Substitutions in a minibinder against a Bacillus Hsp20 protein

The target was an Hsp20/alpha crystallin family protein from Bacillus sp. B1-b2, possibly a single domain of it.

Target sequence: MVNDHFHLIEKWLQNQSLDPLTSLLDITEFRIDLYESEQEYFIEVLLPSSTENIFLLVEDKTLHIQINTNLNNILEEKNRSILFPIDICNKVLKTDYPRSILEISISKNKYLPTHQNSWQIKC

The starting design was a minibinder of 68 residues with two helices.

Starting sequence: SSLEEYAGRIRGRYRDRYEEIVEVAEAYMPGFSEGEQARVRSLLAELRVIFDLNAEARIEEYARALAQ

Modelled complex:
């Protein structure tokens, strides 16, 4: 009896045991969690304690996040990019970073009063 | 609070993904032999445990970040 579908399903299920929400970039760069409401995108960034600077850059549909760390004079630059389904250029972007978690919100509908595509946060 | 809200979102995402996986697998199961169906059920049971563990690990990491 040919059972091609069974072997495909079995392999597919075994592959799901890899964590579906953790990307390799969470490990090599820094962890993010992405959420969405009707009006906004939310990005939560887990910052290393050695973080000194954070740069955000919006280009069309893409948010670029750069984190610079300094641990015992070892300087590192880590980067991630998030592609959104809509153009996010000049949309309202807000940040909140109480300690080790940077929260970024991007409005789907509201525009900044003046053109702005980059942000810097010193830690 | 903020941790409880995060935990709810993460547990929900793992649960929703698991339910999607079950739905796909169950659509194929009537065409499988009894032994093949038992294998699929075993894999789904293991996957449920793994998803629960992964959700709690992500929640714990978030809790540690909040405590910093």
């Amino acid at each position: 009896m040919v059972n091609d579908h069974f072997h495909l399903i079995e392999k597919w299920l075994q592959n799901q045991s890899l964590d579906p929400l953790t990307s390799l970039l969470d490990i090599t760069e820094f962890r993010i969690d992405l959420y969405e409401s009707e009006q906004e995108y939310f990005i939560e960034v887990l910052l290393p304690s050695s973080t000194e600077n954070i740069f955000l850059l919006v280009e069309d549909k893409t948010l670029h996040i750069q984190i610079n760390t300094n641990l015992n004079n070892i300087l590192e630059e880590k980067n991630r990019s998030i592609l959104f389904p809509i153009d996010i250029c000049n949309k309202v972007l807000k940040t909140d970073y109480p300690r080790s978690i940077l929260e970024i919100s991007i409005s789907k509908n509201k525009y900044l009063p003046t053109h702005q595509n980059s942000w810097q946060i010193k830690c | 609070s903020s941790l409880e809200e995060y935990a709810g979102r993460i547990r929900g995402r793992y649960r929703d993904r698991y339910e999607e996986i079950v739905e796909v697998a169950e659509a194929y199961m009537p065409g499988f032999s009894e032994g093949e169906q038992a294998r699929v059920r075993s894999l789904l049971a293991e996957l449920r445990v793994i998803f629960d563990l992964n959700a709690e690990a992500r929640i714990e990491e978030y809790a540690r970040a909040l405590a910093q």

The site ran from a target helix bearing Phe6, Ile9, Trp12 and Leu13, through a loop containing Asp19, Pro20 and Leu21, to strands carrying Asp33, Tyr35, Glu44, Leu46 and Ile101. All structures and binding effects described here were computed, and none was tested by experiment. Each design was made from the best design so far, initially the starting sequence.

According to the prediction, the first design, Y62F, bound no differently from the start. Tyr62, on the binder's second helix, lay against the target's Leu46 and Ile101, and phenylalanine kept both contacts. The hydroxyl therefore seemed dispensable in this setting. The substitution was not kept.

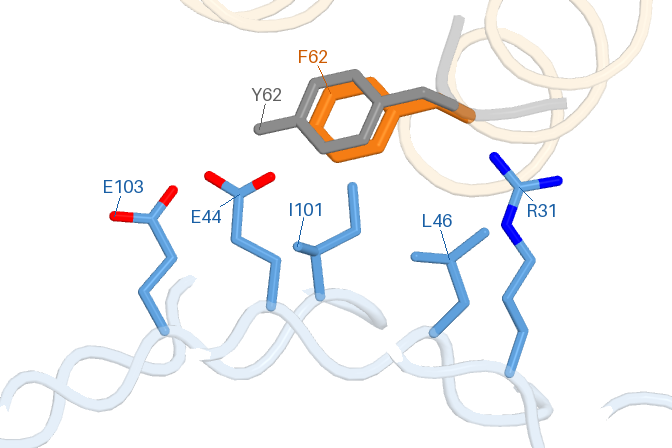
Y62F near target Glu44, Leu46 and Ile101, with the old side chain gray, the new one orange and target residues blue. The close-ups each come from a single predicted structure, whose polar contacts are dashed; the text follows the consensus of the predictions, so the two can differ.

With Y62H, binding was expected to stay level. The smaller, more polar ring touched target Ile101 but no longer Leu46, while binder Arg13 gained a contact with target Leu34. The position appeared to tolerate different rings, and tyrosine stayed.

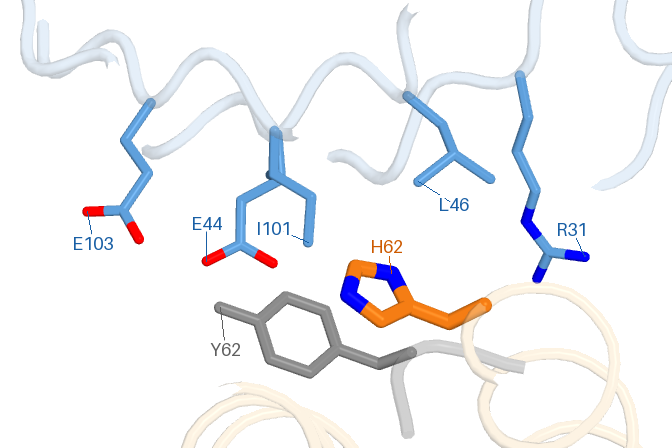
Y62H beside target Glu44, Leu46 and Ile101.

The modelled interface of R13L+R17V was worse than that of the best design so far. On the binder's first helix, Arg13 had rested against target Leu21 and Arg17 had hydrogen bonded to target Gln16. The variant could not be placed reliably, so its contacts were unknown. Valine cannot make that side-chain hydrogen bond, a possible cause, but the two substitutions were not separated here. Both were dropped.

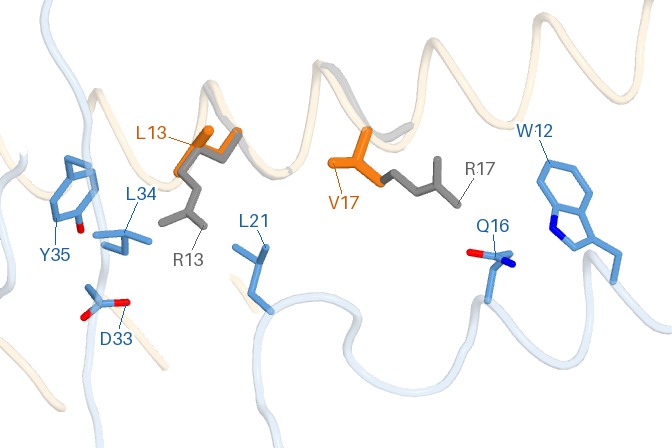
R13L+R17V with target Trp12, Gln16, Leu21 and Tyr35.

L43D was predicted to bind far worse. Leu43, on the binder's second helix, had packed against Glu10 and Leu13 of the target helix, and with aspartate no dependable complex emerged. A short, negatively charged side chain would probably both give up the hydrophobic packing and repel the target's glutamate. Leucine was retained.

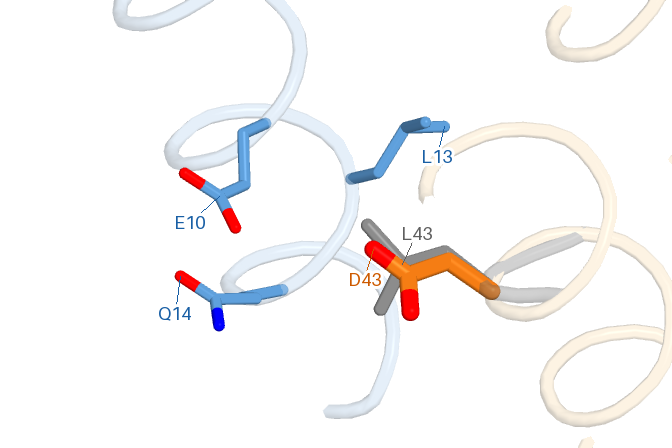
L43D facing target Glu10, Leu13 and Gln14.

For L43K+N54E, binding was expected to decrease. Besides replacing the same leucine, this design changed binder Asn54, which had touched target Asp19, and its bound arrangement was uncertain. Lysine might complement target Glu10 yet suit target Leu13 poorly, and glutamate might be repelled by target Asp19. Either substitution could have been responsible, and neither was carried forward.

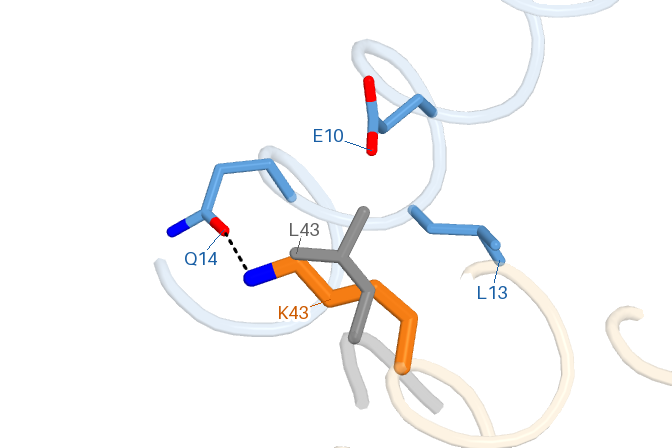
L43K facing target Glu10, Leu13 and Gln14.

I10Y+L47S gave a poorer computed interface than the best design so far. Ile10, on the binder's first helix, had only grazed target Asp33, whereas Leu47, on the second, had lain against target Gln16 and Ser17. No trustworthy placement was found for the variant. Serine may have left a gap, or the bulky tyrosine may have crowded its neighbors. The pair was discarded.

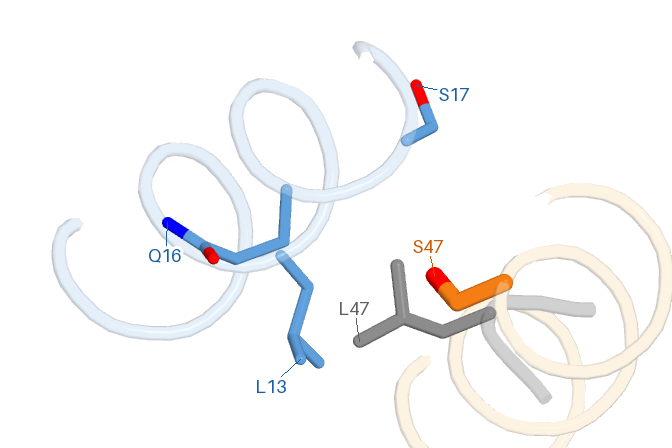
L47S near target Leu13, Gln16 and Ser17.

By prediction, R39H bound about as well as the best design so far. Arg39, on the binder's second helix, had touched target Phe6 and formed a salt bridge with target Glu10. Histidine touched both and hydrogen bonded to the glutamate. Elsewhere, binder Leu44 reached target Leu13 and binder Gln68 hydrogen bonded to target Ser100. These gains may have offset the lost salt bridge, and arginine stayed.

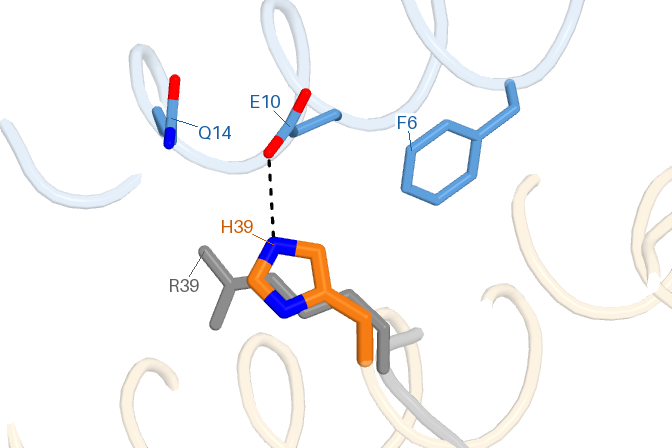
R39H with target Phe6, Glu10 and Gln14.

Expected binding also held level with L66T. Leu66, near the end of the binder's second helix, had contacted target Ile101, while the smaller threonine had no lasting partner on the target. That peripheral contact apparently contributed little. The substitution was not adopted.

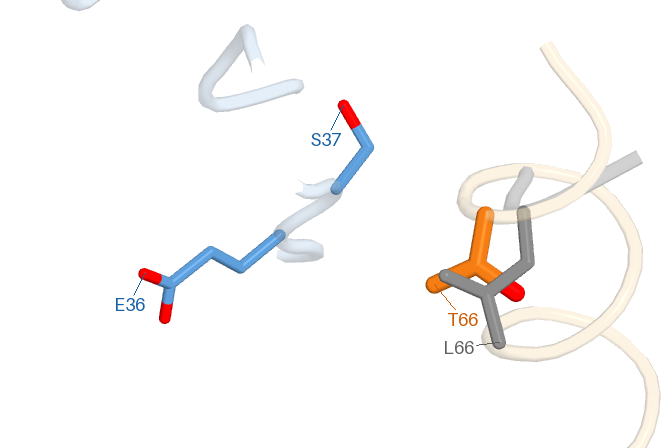
L66T with target Glu36 and Ser37.

The modelled interface of V40I+R58K was about equal to that of the best design so far. Both positions lay on the binder's second helix. Ile40 kept valine's contact with target Phe6 and added target Leu13. Lys58 preserved arginine's hydrogen bonds to target Thr22 and the Leu21 backbone but lost the salt bridges to target Asp26 and Asp33. Binder Ser1 also gained a hydrogen bond to target Glu44, and binder Tyr14 lost touch with target Pro20. Gains and losses may have cancelled, or each may have been small. Neither substitution was kept.

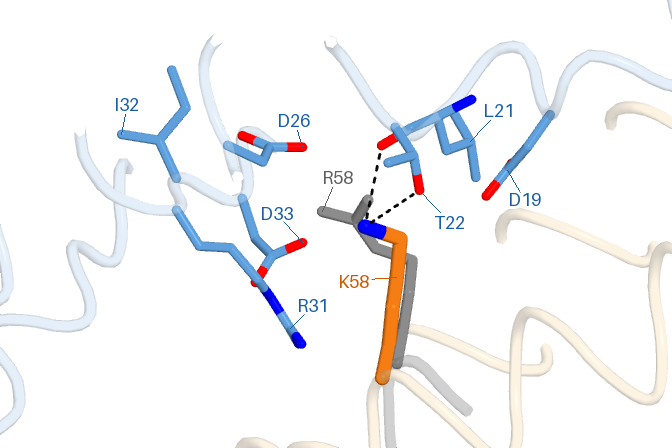
R58K among target Leu21, Thr22, Asp26, Arg31 and Asp33.

The prediction for R17P was weaker binding. Binder Arg17 had hydrogen bonded to target Gln16, and the variant had no reliable position on the target. Proline cannot donate that bond and, lacking a backbone amide hydrogen, tends to disrupt helices. Both designs that removed this arginine fared worse, which suggested that it mattered, although helix distortion could also explain this result. Arginine remained.

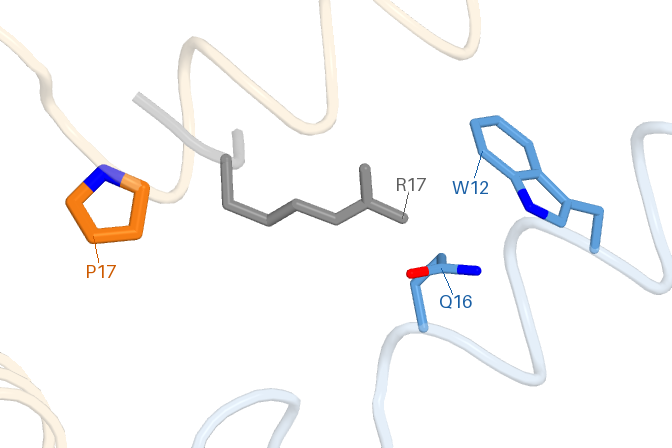
R17P beside target Trp12 and Gln16.

With Y14Q+F32I, binding was expected to fall. Tyr14, on the binder's first helix, had covered target Asp19, Pro20 and Leu21 and hydrogen bonded to the aspartate. Phe32, in the binder's connecting loop, had met target His5, Phe6 and Ile9. The new contacts could not be established. Losing the broad tyrosine ring was a plausible cause, but the branched isoleucine might also have fitted poorly. Both were set aside.

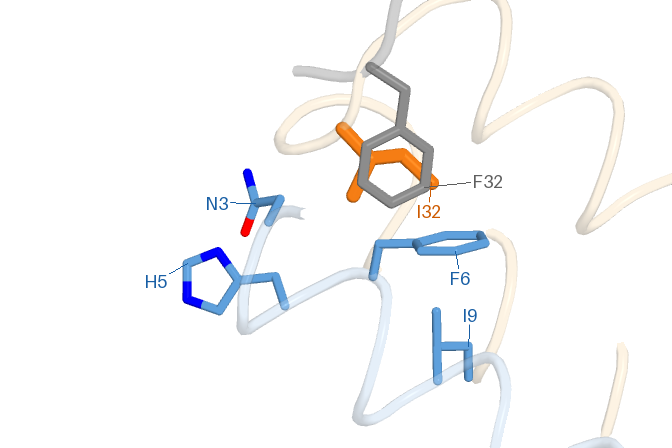
F32I near target His5, Phe6 and Ile9.

N54R produced a computed interface on a par with the best design so far. Binder Asn54 had touched only target Asp19. The longer arginine also touched target Leu18 and hydrogen bonded to the backbone of target Ser17 and Leu18, while binder Ile50 lost its contact with Ser17. Extra hydrogen bonds need not help, perhaps because polar groups must shed water to form them. The substitution was not retained.

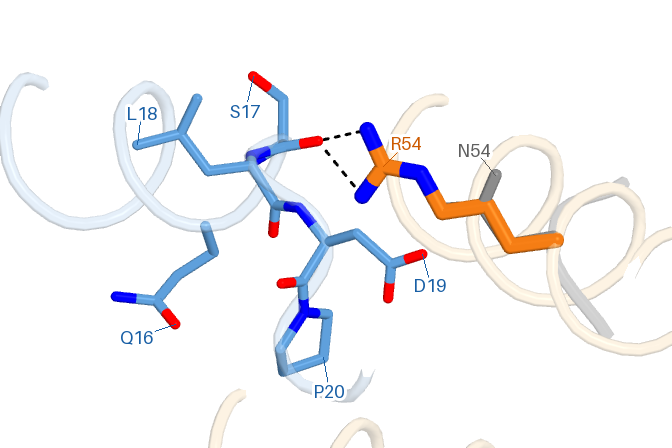
N54R alongside target Ser17, Leu18 and Asp19.

R13V was predicted to leave binding about unchanged. Valine leaned on target Tyr35 where arginine had touched target Leu21, and binder Arg58 lost its hydrogen bond to target Thr22. Binder position 13 thus seemed not to need a positive charge, making R17V the likelier, though unproven, cause of the earlier R13L+R17V result. The starting sequence remained the best design so far.

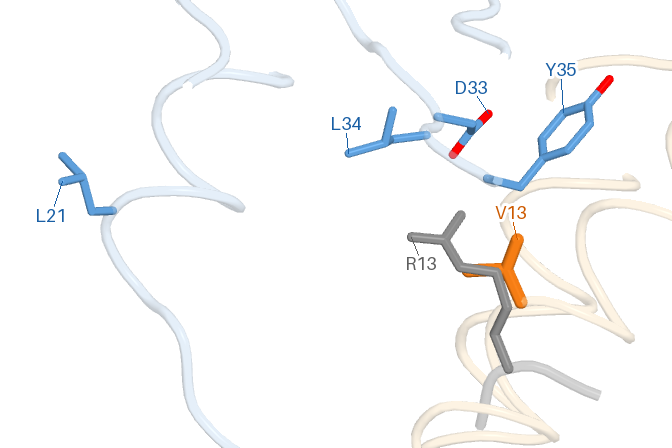
R13V with target Leu21, Leu34 and Tyr35.

With F32M, binding was expected to increase, and this became the best design so far. In the binder's loop, methionine kept phenylalanine's contacts with target Phe6 and Ile9 but gave up target His5. Binder Ile50 also lost touch with target Ser17. A flexible hydrophobic side chain may have settled against the target helix more comfortably than a rigid ring, but the contacts alone did not explain the gain.

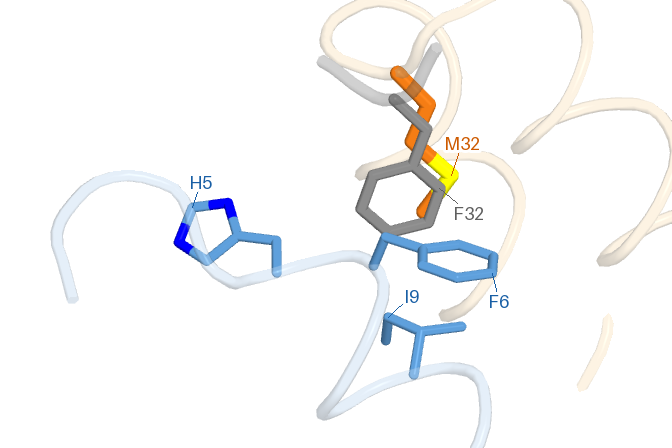
F32M against target His5, Phe6 and Ile9.

Added to F32M, R13Q+N54Q gave a better modelled interface, and both substitutions were carried forward. In the F32M design, binder Arg13 had touched target Leu21 and hydrogen bonded to the backbone of target Leu34, and Gln13 kept only the former contact. Binder Gln54 stayed against target Asp19 and, being longer than asparagine, reached the backbone of target Ser17 with a hydrogen bond. Binder Tyr62 gained a contact with target Glu44. Neutral amides may have suited the surroundings of the target loop, but neither substitution could be credited alone.

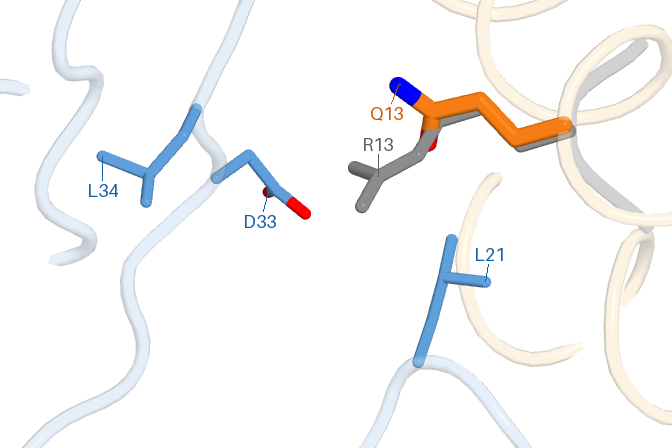
R13Q near target Leu21, Asp33 and Leu34.

According to the prediction, E4A bound better than the best design so far, and it was kept. Neither glutamate nor alanine at this position, early in the binder's first helix, made a persistent contact with the target. However, binder Ser1 gained a hydrogen bond to target Tyr35, and binder Ala65 a backbone hydrogen bond to target Ser100. The effect was presumably indirect, since alanine favors helices and removing a negative charge might ease the approach to an acidic surface.

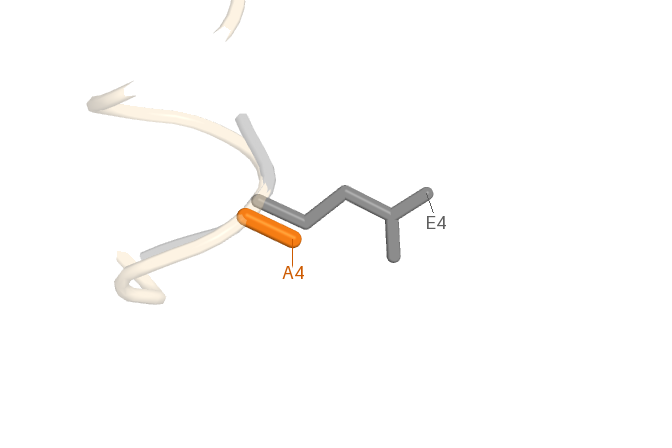
E4A on the binder, with no target residue close enough to be drawn.

The best design overall was E4A+R13Q+F32M+N54Q. It was predicted to bind far better than the start, and its interface was modelled with confidence.

Final sequence: SSLAEYAGRIRGQYRDRYEEIVEVAEAYMPGMSEGEQARVRSLLAELRVIFDLQAEARIEEYARALAQ

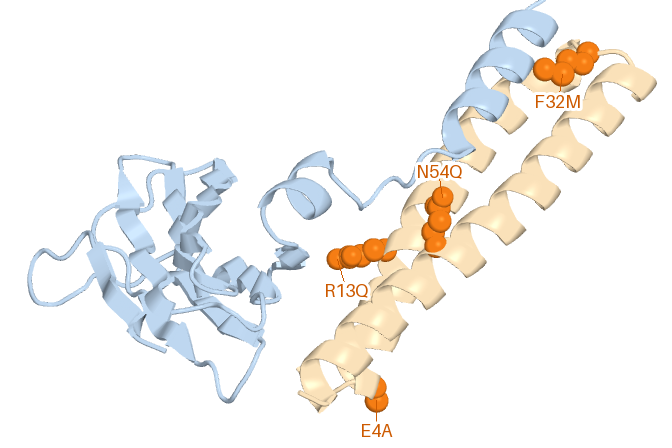
The whole final complex, with the target pale blue, the binder pale orange and side chains that differ from the start as orange spheres.

Against the target helix, the predictions favored hydrophobic binder side chains, most clearly Leu43 and Met32, with Leu47 supported only by a paired substitution. Around the end of that helix and the following loop, they favored side chains able both to pack and to hydrogen bond: the binder's Tyr14 and Arg17, and Gln13 together with Gln54. Binder Arg58 linked the target's loop to its Asp26 and Asp33, though lysine was tolerated alongside V40I. Over the target's Leu46 and Ile101, every ring tried at binder position 62 served about equally, and positions 39 and 66 also allowed change. Away from direct contact, alanine was preferred to glutamate at binder position 4. The predictions argued against a charge at binder position 43, especially aspartate, and against proline at 17. More tentatively, they discouraged replacing the binder's Tyr14 or Leu47 with smaller polar residues, or placing an acid beside the target's Asp19.